# Fitting a minibinder to the strand edge of a histidine phosphatase

On a histidine phosphatase family protein from Acuticoccus, an exposed β-strand edge runs beside a patch of hydrophobic and charged side chains. A 64-residue minibinder covers this surface, pairing its second strand with the edge and laying its second helix across the patch. All structures and outcomes here come from computation, and none from measurement.

Target sequence: MRHLIIMRHAKAERGEHKLDFDRTLDQRGWQEADRVGKSLAEAGLAPDTVLCSASRRTRDTLAAVFPHIRGDCLVHLRRSLYEADVVDLRDAVRTVQGQCVLVIGHNPAVHTLAQALAGSHPEAVEMEHGFPTSTAAVFTMGFAIDTVKFERLVCP

Starting binder: SVEELKEEFVRELKEILGQGANIKAKFKGNEDASLEFKVPRSKLNRVLEAFEKFLNALRELAAQ

Folding the sequences together gives this model.
Amino acid sequence: MRHLIIMRHAKAERGEHKLDFDRTLDQRGWQEADRVGKSLAEAGLAPDTVLCSASRRTRDTLAAVFPHIRGDCLVHLRRSLYEADVVDLRDAVRTVQGQCVLVIGHNPAVHTLAQALAGSHPEAVEMEHGFPTSTAAVFTMGFAIDTVKFERLVCP
Amino acid sequence: SVEELKEEFVRELKEILGQGANIKAKFKGNEDASLEFKVPRSKLNRVLEAFEKFLNALRELAAQ
Repeated sequence: MRHLIIMRHAKAERGEHKLDFDRTLDQRGWQEADRVGKSLAEAGLAPDTVLCSASRRTRDTLAAVFPHIRGDCLVHLRRSLYEADVVDLRDAVRTVQGQCVLVIGHNPAVHTLAQALAGSHPEAVEMEHGFPTSTAAVFTMGFAIDTVKFERLVCP
Repeated sequence: SVEELKEEFVRELKEILGQGANIKAKFKGNEDASLEFKVPRSKLNRVLEAFEKFLNALRELAAQ
């Protein structure tokens, strides 16, 4: 794994008469996810593997990003990521193979994992203020998963 | 039945992705689904629509 991208789903509708699992992206959420997908592509990031929560808003986020992904992609949809804590999410990341892995999940788990991987990197200070919808944290991986370099945040 | 819905879903995925497509699907009741598939860019939306239809069918069955 050379790159790991940890992304929070895009802005969802309030869904007052829906189960939380079924809430869809709102119009702004679709536009912002599309912009992040484009920005990832412009940065030369081409996911070959996706690890995505099975909820509607994470699936919608994937649908908005995917047109910018070059080539075929191995997609993992996992219901267990919908309620995963940071340990569950980290362990799930360790189960997938790929050169460039895109993770699409939920706060607080995605925010916590991104902060933990970034450590004390000066540019990671922005994550101390939150991890908004559609935010993607980009990491370069060394020979082992514990050899991690925070590269940047990609925001809508 | 739940098993019939699962079989119909896998058949639909093979129609979208090709009969030789590698699809790994694990289902544990109606709440714990894992799906793994290789997909070209042009096919993802059709796969996601099939998955949504499958989830809705499971809910309708559970509500009876």

Each round makes one edit to the parent, the best-ranked variant so far.

## The paired strand near target Asp72

Round 1 makes p.Lys38Tyr, replacing a binder lysine that rests against target Asp72. The modelled interaction gets weaker, so lysine stays. Tyrosine reaches target Cys73 and Leu74 as well as Asp72, but the wider contact may not make up for removing a positive charge beside an acidic residue.

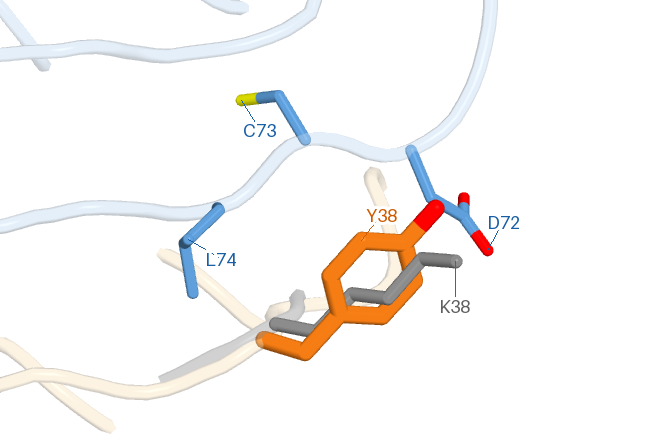
The p.Lys38Tyr edit beside target Asp72, Cys73 and Leu74, with the old side chain in gray, the new one in orange and target residues in blue. Here and below, any dashes link polar atoms that lie close in one sampled model; a bond that most other predictions lack is treated as absent in the text.

## Along the binder's helix

In round 2, p.Leu55Glu changes a binder leucine that only grazes target Phe21 and Arg59. The edit is predicted to be severely damaging and is dropped. Glutamate does form a salt bridge with target Arg79. However, target Asp22 also lies near this part of the helix, and repulsion between the acids may outweigh that gain.

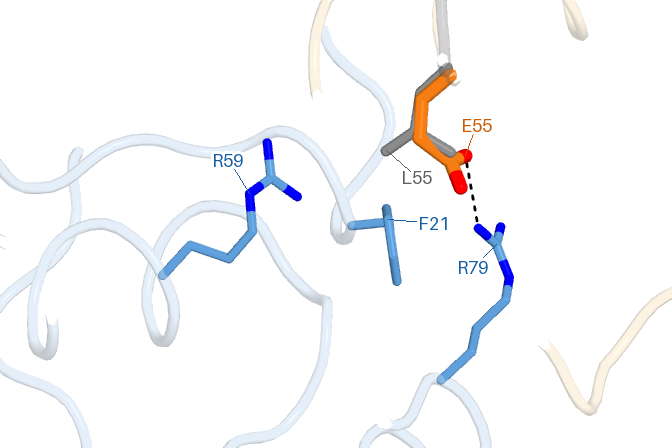
The p.Leu55Glu edit with target Phe21, Arg59 and Arg79.

Round 3 replaces the same loosely engaged leucine through p.Leu55Lys. The modelled interaction gets stronger, and this variant becomes the parent. Lysine lies against target Phe21 and forms a salt bridge with target Asp22, despite approaching the positive charge of target Arg59. Its hydrocarbon stem plausibly suits the ring while its tip suits the acid, which would also explain the contrast with glutamate.

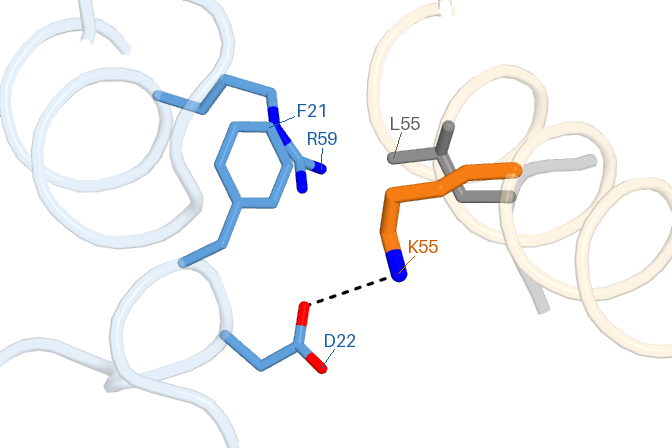
The p.Leu55Lys edit with target Phe21, Asp22 and Arg59.

Round 4 tests p.Arg41Pro at the start of the helix. The binder's arginine contacts target Phe66 and Pro67 and hydrogen-bonds to the latter's backbone. The edit is predicted to be advantageous and joins Lys55 in the parent. Proline keeps only the Phe66 contact, so the benefit may be conformational: its ring restricts the backbone and often fits well in a helix's first turn.

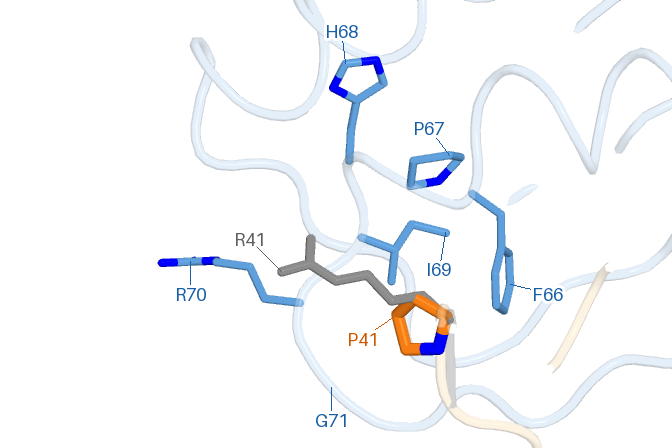
The p.Arg41Pro edit beside the target segment from Phe66 to Gly71.

Binder Glu52 forms salt bridges with target Arg56 and Arg59, and round 5 changes it through p.Glu52Trp. The modelled interaction weakens, and the parent keeps glutamate. Tryptophan merely brushes those arginines and target Asp22, while binder Ala33 loses its backbone hydrogen bond to target Arg79. A neutral ring is probably a poor substitute for the charge pairing.

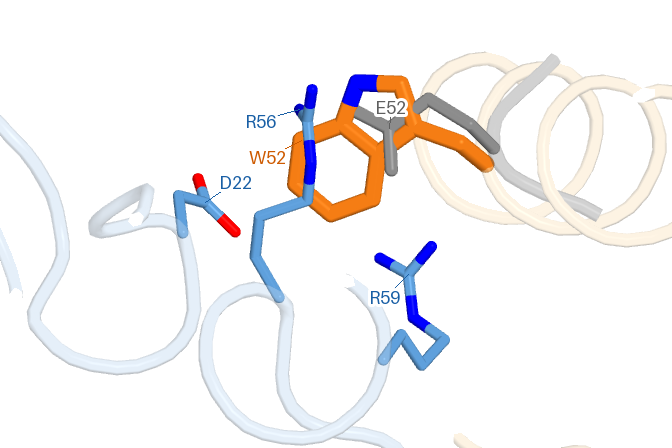
The p.Glu52Trp edit with target Asp22, Arg56 and Arg59.

## Around target Phe66 and Val75

Round 6 makes p.Val39Leu. The binder's valine sits against target Phe66 and pairs its backbone with target Cys73. The modelled interaction gets much weaker, so valine remains. Leucine keeps both contacts and adds target Val75, but binder Leu35 and Phe37 lose their packing against target Leu77. The longer side chain may act as a wedge, disturbing the fit farther along the strand.

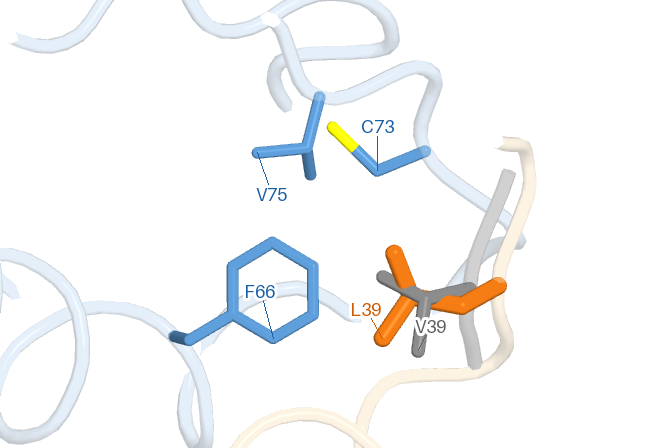
The p.Val39Leu edit with target Phe66, Cys73 and Val75.

In round 7, p.Phe37Leu replaces a binder residue whose ring touches target Val75 and Leu77 and whose backbone bonds to Val75. The edit is predicted to be tolerated, with no gain to carry forward. Leucine preserves the backbone bond but gives up the ring's contacts. Binder Val39 now touches target Val75, which may compensate.

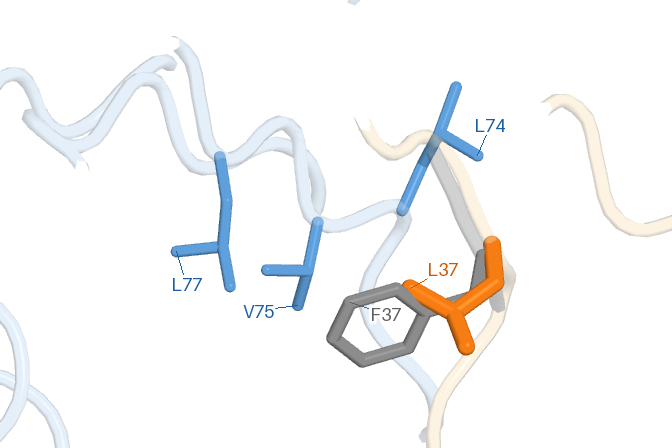
The p.Phe37Leu edit with target Leu74, Val75 and Leu77.

Round 8 returns to the binder valine that contacts target Phe66 and Cys73, with p.Val39Asn. This is predicted to be highly damaging and is not kept. The binder shifts on the target, and asparagine trades those contacts for a backbone hydrogen bond with target Asp72. Binder Ala33 and Leu35 lose their strand pairing too. A polar amide likely fits poorly in the valine's hydrophobic setting.

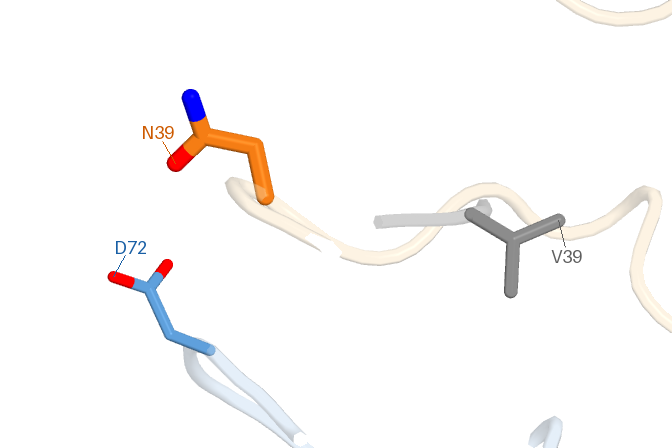
The p.Val39Asn edit near target Asp72, with the old binder laid onto the new pose.

With p.Pro41Phe, round 9 swaps out the binder proline that leans on target Phe66. The modelled interaction becomes far weaker, and proline stays. Phenylalanine touches the same target residue, so the contacts do not explain the drop. That proline outranks both arginine and phenylalanine suggests a preference for a compact, rigid start to the helix.

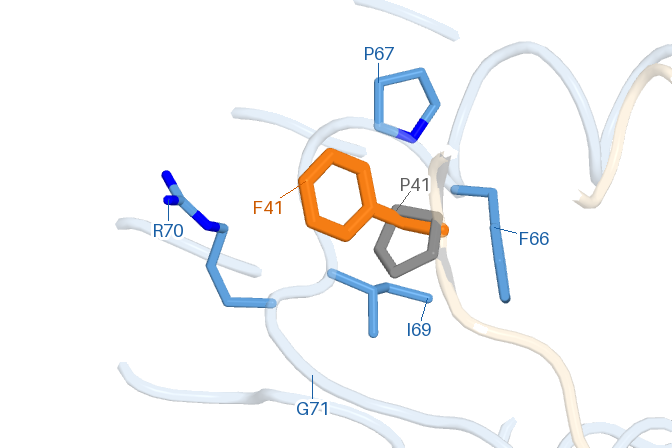
The p.Pro41Phe edit with target Phe66, Pro67, Ile69, Arg70 and Gly71.

## Along the strand pairing

Round 10 applies p.Glu36Phe to a binder glutamate lying across target Leu74 and His76. The edit is predicted to be very damaging and is discarded. Phenylalanine retains both neighbors. At target Arg79, binder Asp32 gains a salt bridge while binder Ala33 loses its backbone bond. The ring may strain the pairing, or may suit the polar histidine less well than glutamate does.

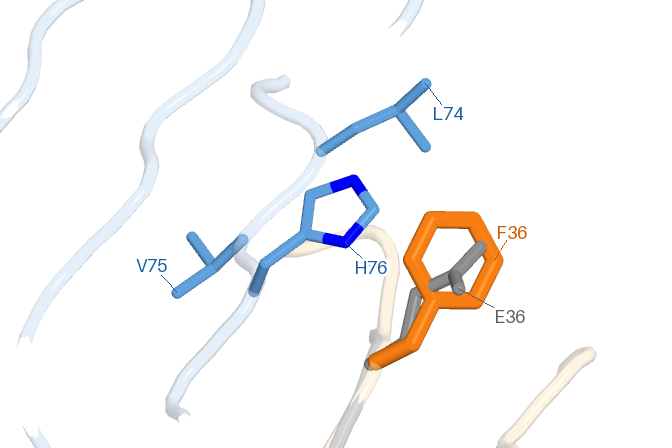
The p.Glu36Phe edit with target Leu74, Val75 and His76.

Binder Ala33 meets target Arg79 backbone to backbone, and round 11 enlarges it through p.Ala33Val. The modelled interaction is essentially unchanged, and the parent keeps alanine. Valine makes the same hydrogen bond and adds no contact, as one might expect where the main chain does the work.

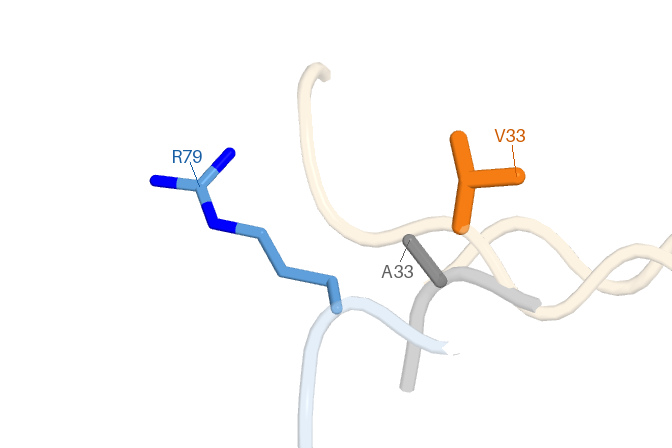
The p.Ala33Val edit beside target Arg79.

Round 12 makes p.Leu35Asp, at a binder leucine that engages target Leu77 through both side chain and backbone. The modelled interaction weakens sharply, so leucine is retained. Aspartate keeps only the backbone bond. Binder Ala33 also loses its bond to target Arg79, and binder Glu36 its contact with target Leu74. Placing a charge against a hydrophobic side chain probably costs hydration and loosens the neighboring strand.

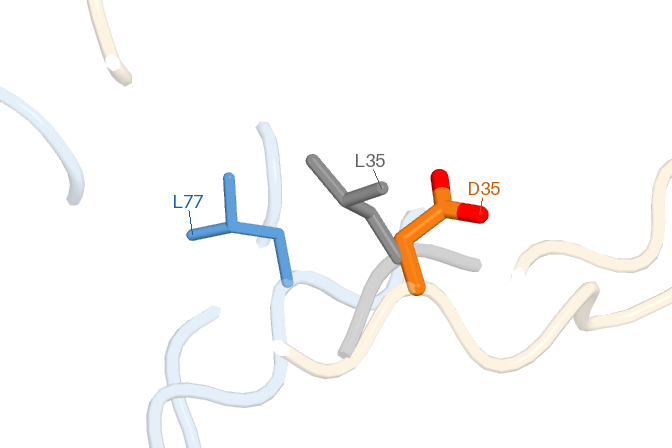
The p.Leu35Asp edit beside target Leu77.

In round 13, p.Val39Ala trims the binder valine that touches target Phe66 and pairs with target Cys73. The edit is predicted to be tolerated, and the parent stays as it is. Alanine holds the backbone bond but no longer reaches Phe66. Taken with leucine and asparagine, this suggests that being small and nonpolar matters more here than touching the ring.

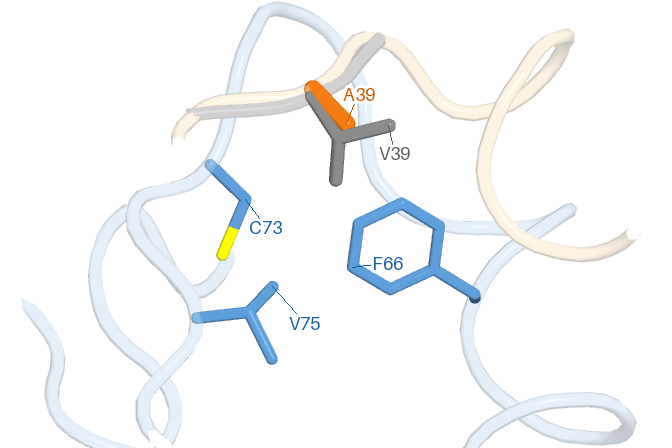
The p.Val39Ala edit with target Phe66, Cys73 and Val75.

## The loop and strand entry near target Arg79

Round 14 tests p.Asn30His in a binder loop, where asparagine has only a glancing contact with target Arg79. The modelled interaction stays about level, and the edit is not adopted. Histidine finds no consistent partner on the target, probably because the position lies at the fringe of the interface.

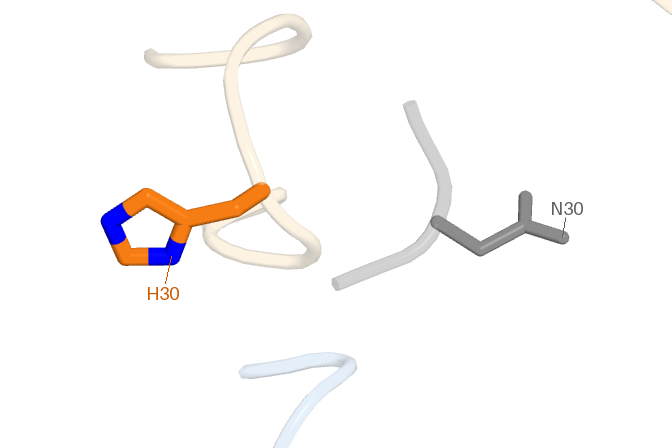
The p.Asn30His edit, with the old binder laid onto the new pose and no target residue close enough to draw.

Round 15 makes p.Asn30Ser at the same binder asparagine, just within reach of target Arg79. Serine is predicted to be tolerated, again leaving the parent unchanged. It makes no lasting target contact either. Similar results for an amide, a ring and a small hydroxyl imply that this side chain contributes little.

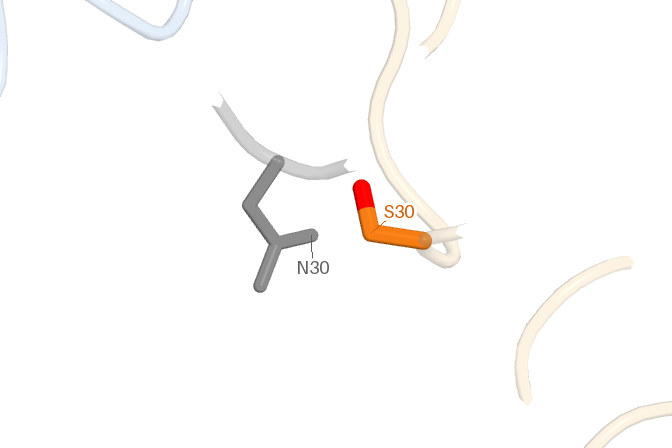
The p.Asn30Ser edit, with the old binder overlaid on the new pose and no target residue near enough to show.

Round 16 brings p.Asp32Ile to a binder strand residue with no regular target contact. The modelled interaction gets stronger, and the edit passes into the parent. Isoleucine itself only skims target Arg79, but neighboring binder Glu31 now lies against that arginine and forms a salt bridge with it. The gain may be indirect: β-branched isoleucine favors strand geometry and could help position the glutamate.

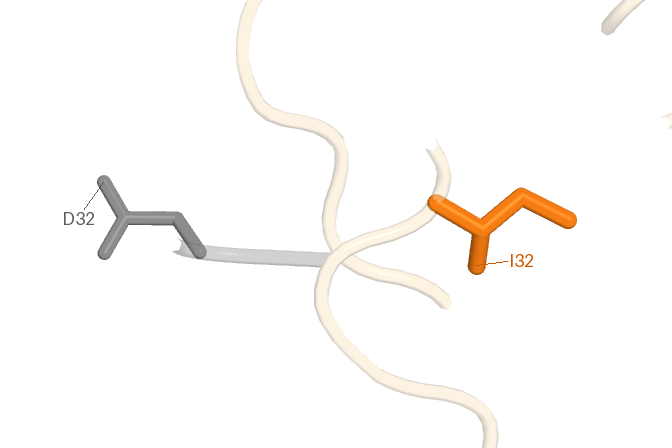
The p.Asp32Ile edit near target Arg79, with the old binder laid onto the new pose.

## Helix contacts with target Asp22 and Leu62

In round 17, p.Arg59Gln changes the binder's own Arg59, which forms a salt bridge with target Asp22. The modelled interaction holds roughly steady, and arginine stays. Glutamine hydrogen-bonds to the same aspartate. A neutral donor may suffice because binder Lys55 already supplies that acid with a positive partner.

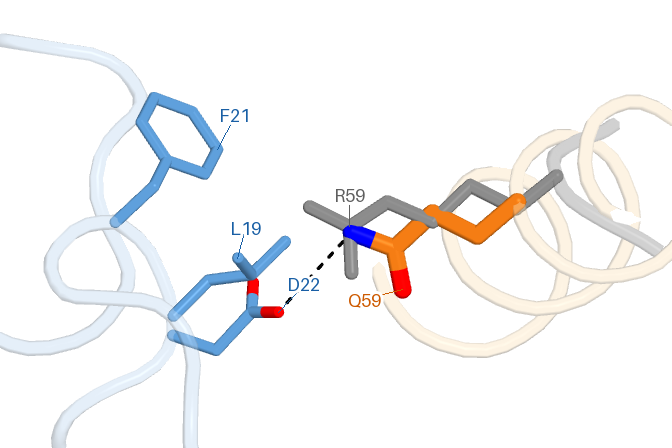
The binder's p.Arg59Gln edit with target Leu19, Phe21 and Asp22.

Round 18 makes p.Leu44Met, where the binder's leucine nestles against target Leu62 and Phe66. The edit is predicted to be tolerated but is not carried forward. Methionine keeps both contacts and extends to target Val75, while binder Pro41 picks up target Gly71. The extra packing may be offset by the cost of ordering a more flexible side chain.

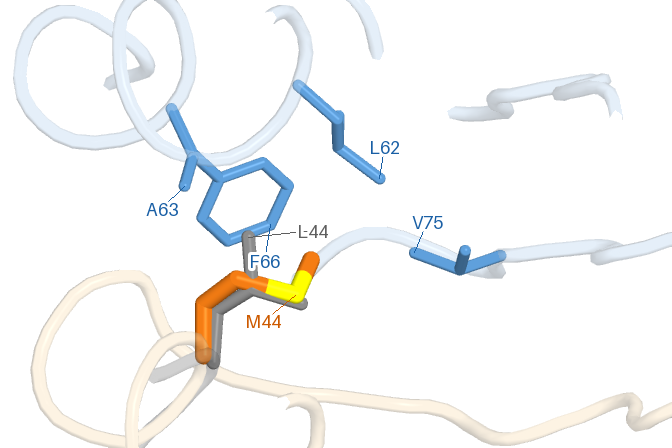
The p.Leu44Met edit with target Leu62, Ala63, Phe66 and Val75.

## The whole interface

The best-ranked variant combines p.Asp32Ile, p.Arg41Pro and p.Leu55Lys. Its modelled interaction is much stronger than that of the starting binder, and its interface is predicted with confidence.

Final binder: SVEELKEEFVRELKEILGQGANIKAKFKGNEIASLEFKVPPSKLNRVLEAFEKFKNALRELAAQ

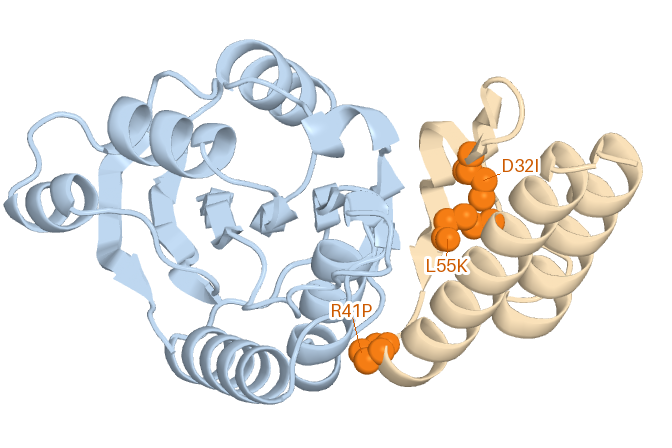
The final complex, with the target in pale blue, the binder in pale orange and the side chains that differ from the start as orange spheres.

The predictions favor an unbroken strand pairing, in which binder positions 33, 35, 37 and 39 bond to the backbones of target Arg79, Leu77, Val75 and Cys73, respectively. On the binder, they favor hydrophobic leucine at 35, phenylalanine or leucine at 37, and small nonpolar valine or alanine at 33 and 39. Between these, Glu36 and Lys38 outrank the aromatic replacements tried. Ile32 appears to help binder Glu31 reach target Arg79, while binder position 30 is permissive.

On the binder's helix, the models prefer proline at 41 and accept leucine or methionine at 44, both against target Phe66. Farther along, they favor complementary charges: binder Glu52 for target Arg56 and Arg59, and binder Lys55 for target Asp22, supported by a hydrogen-bond donor at binder position 59.

The binder choices predicted to be most damaging are an acid at 35 or 55, a longer or polar side chain at 39, and phenylalanine at 36 or 41. Tyrosine at 38 and tryptophan at 52 are also disfavored. Several of these add contacts, so on this surface the predictions seem to reward suitable size, charge and backbone shape more than additional contact alone.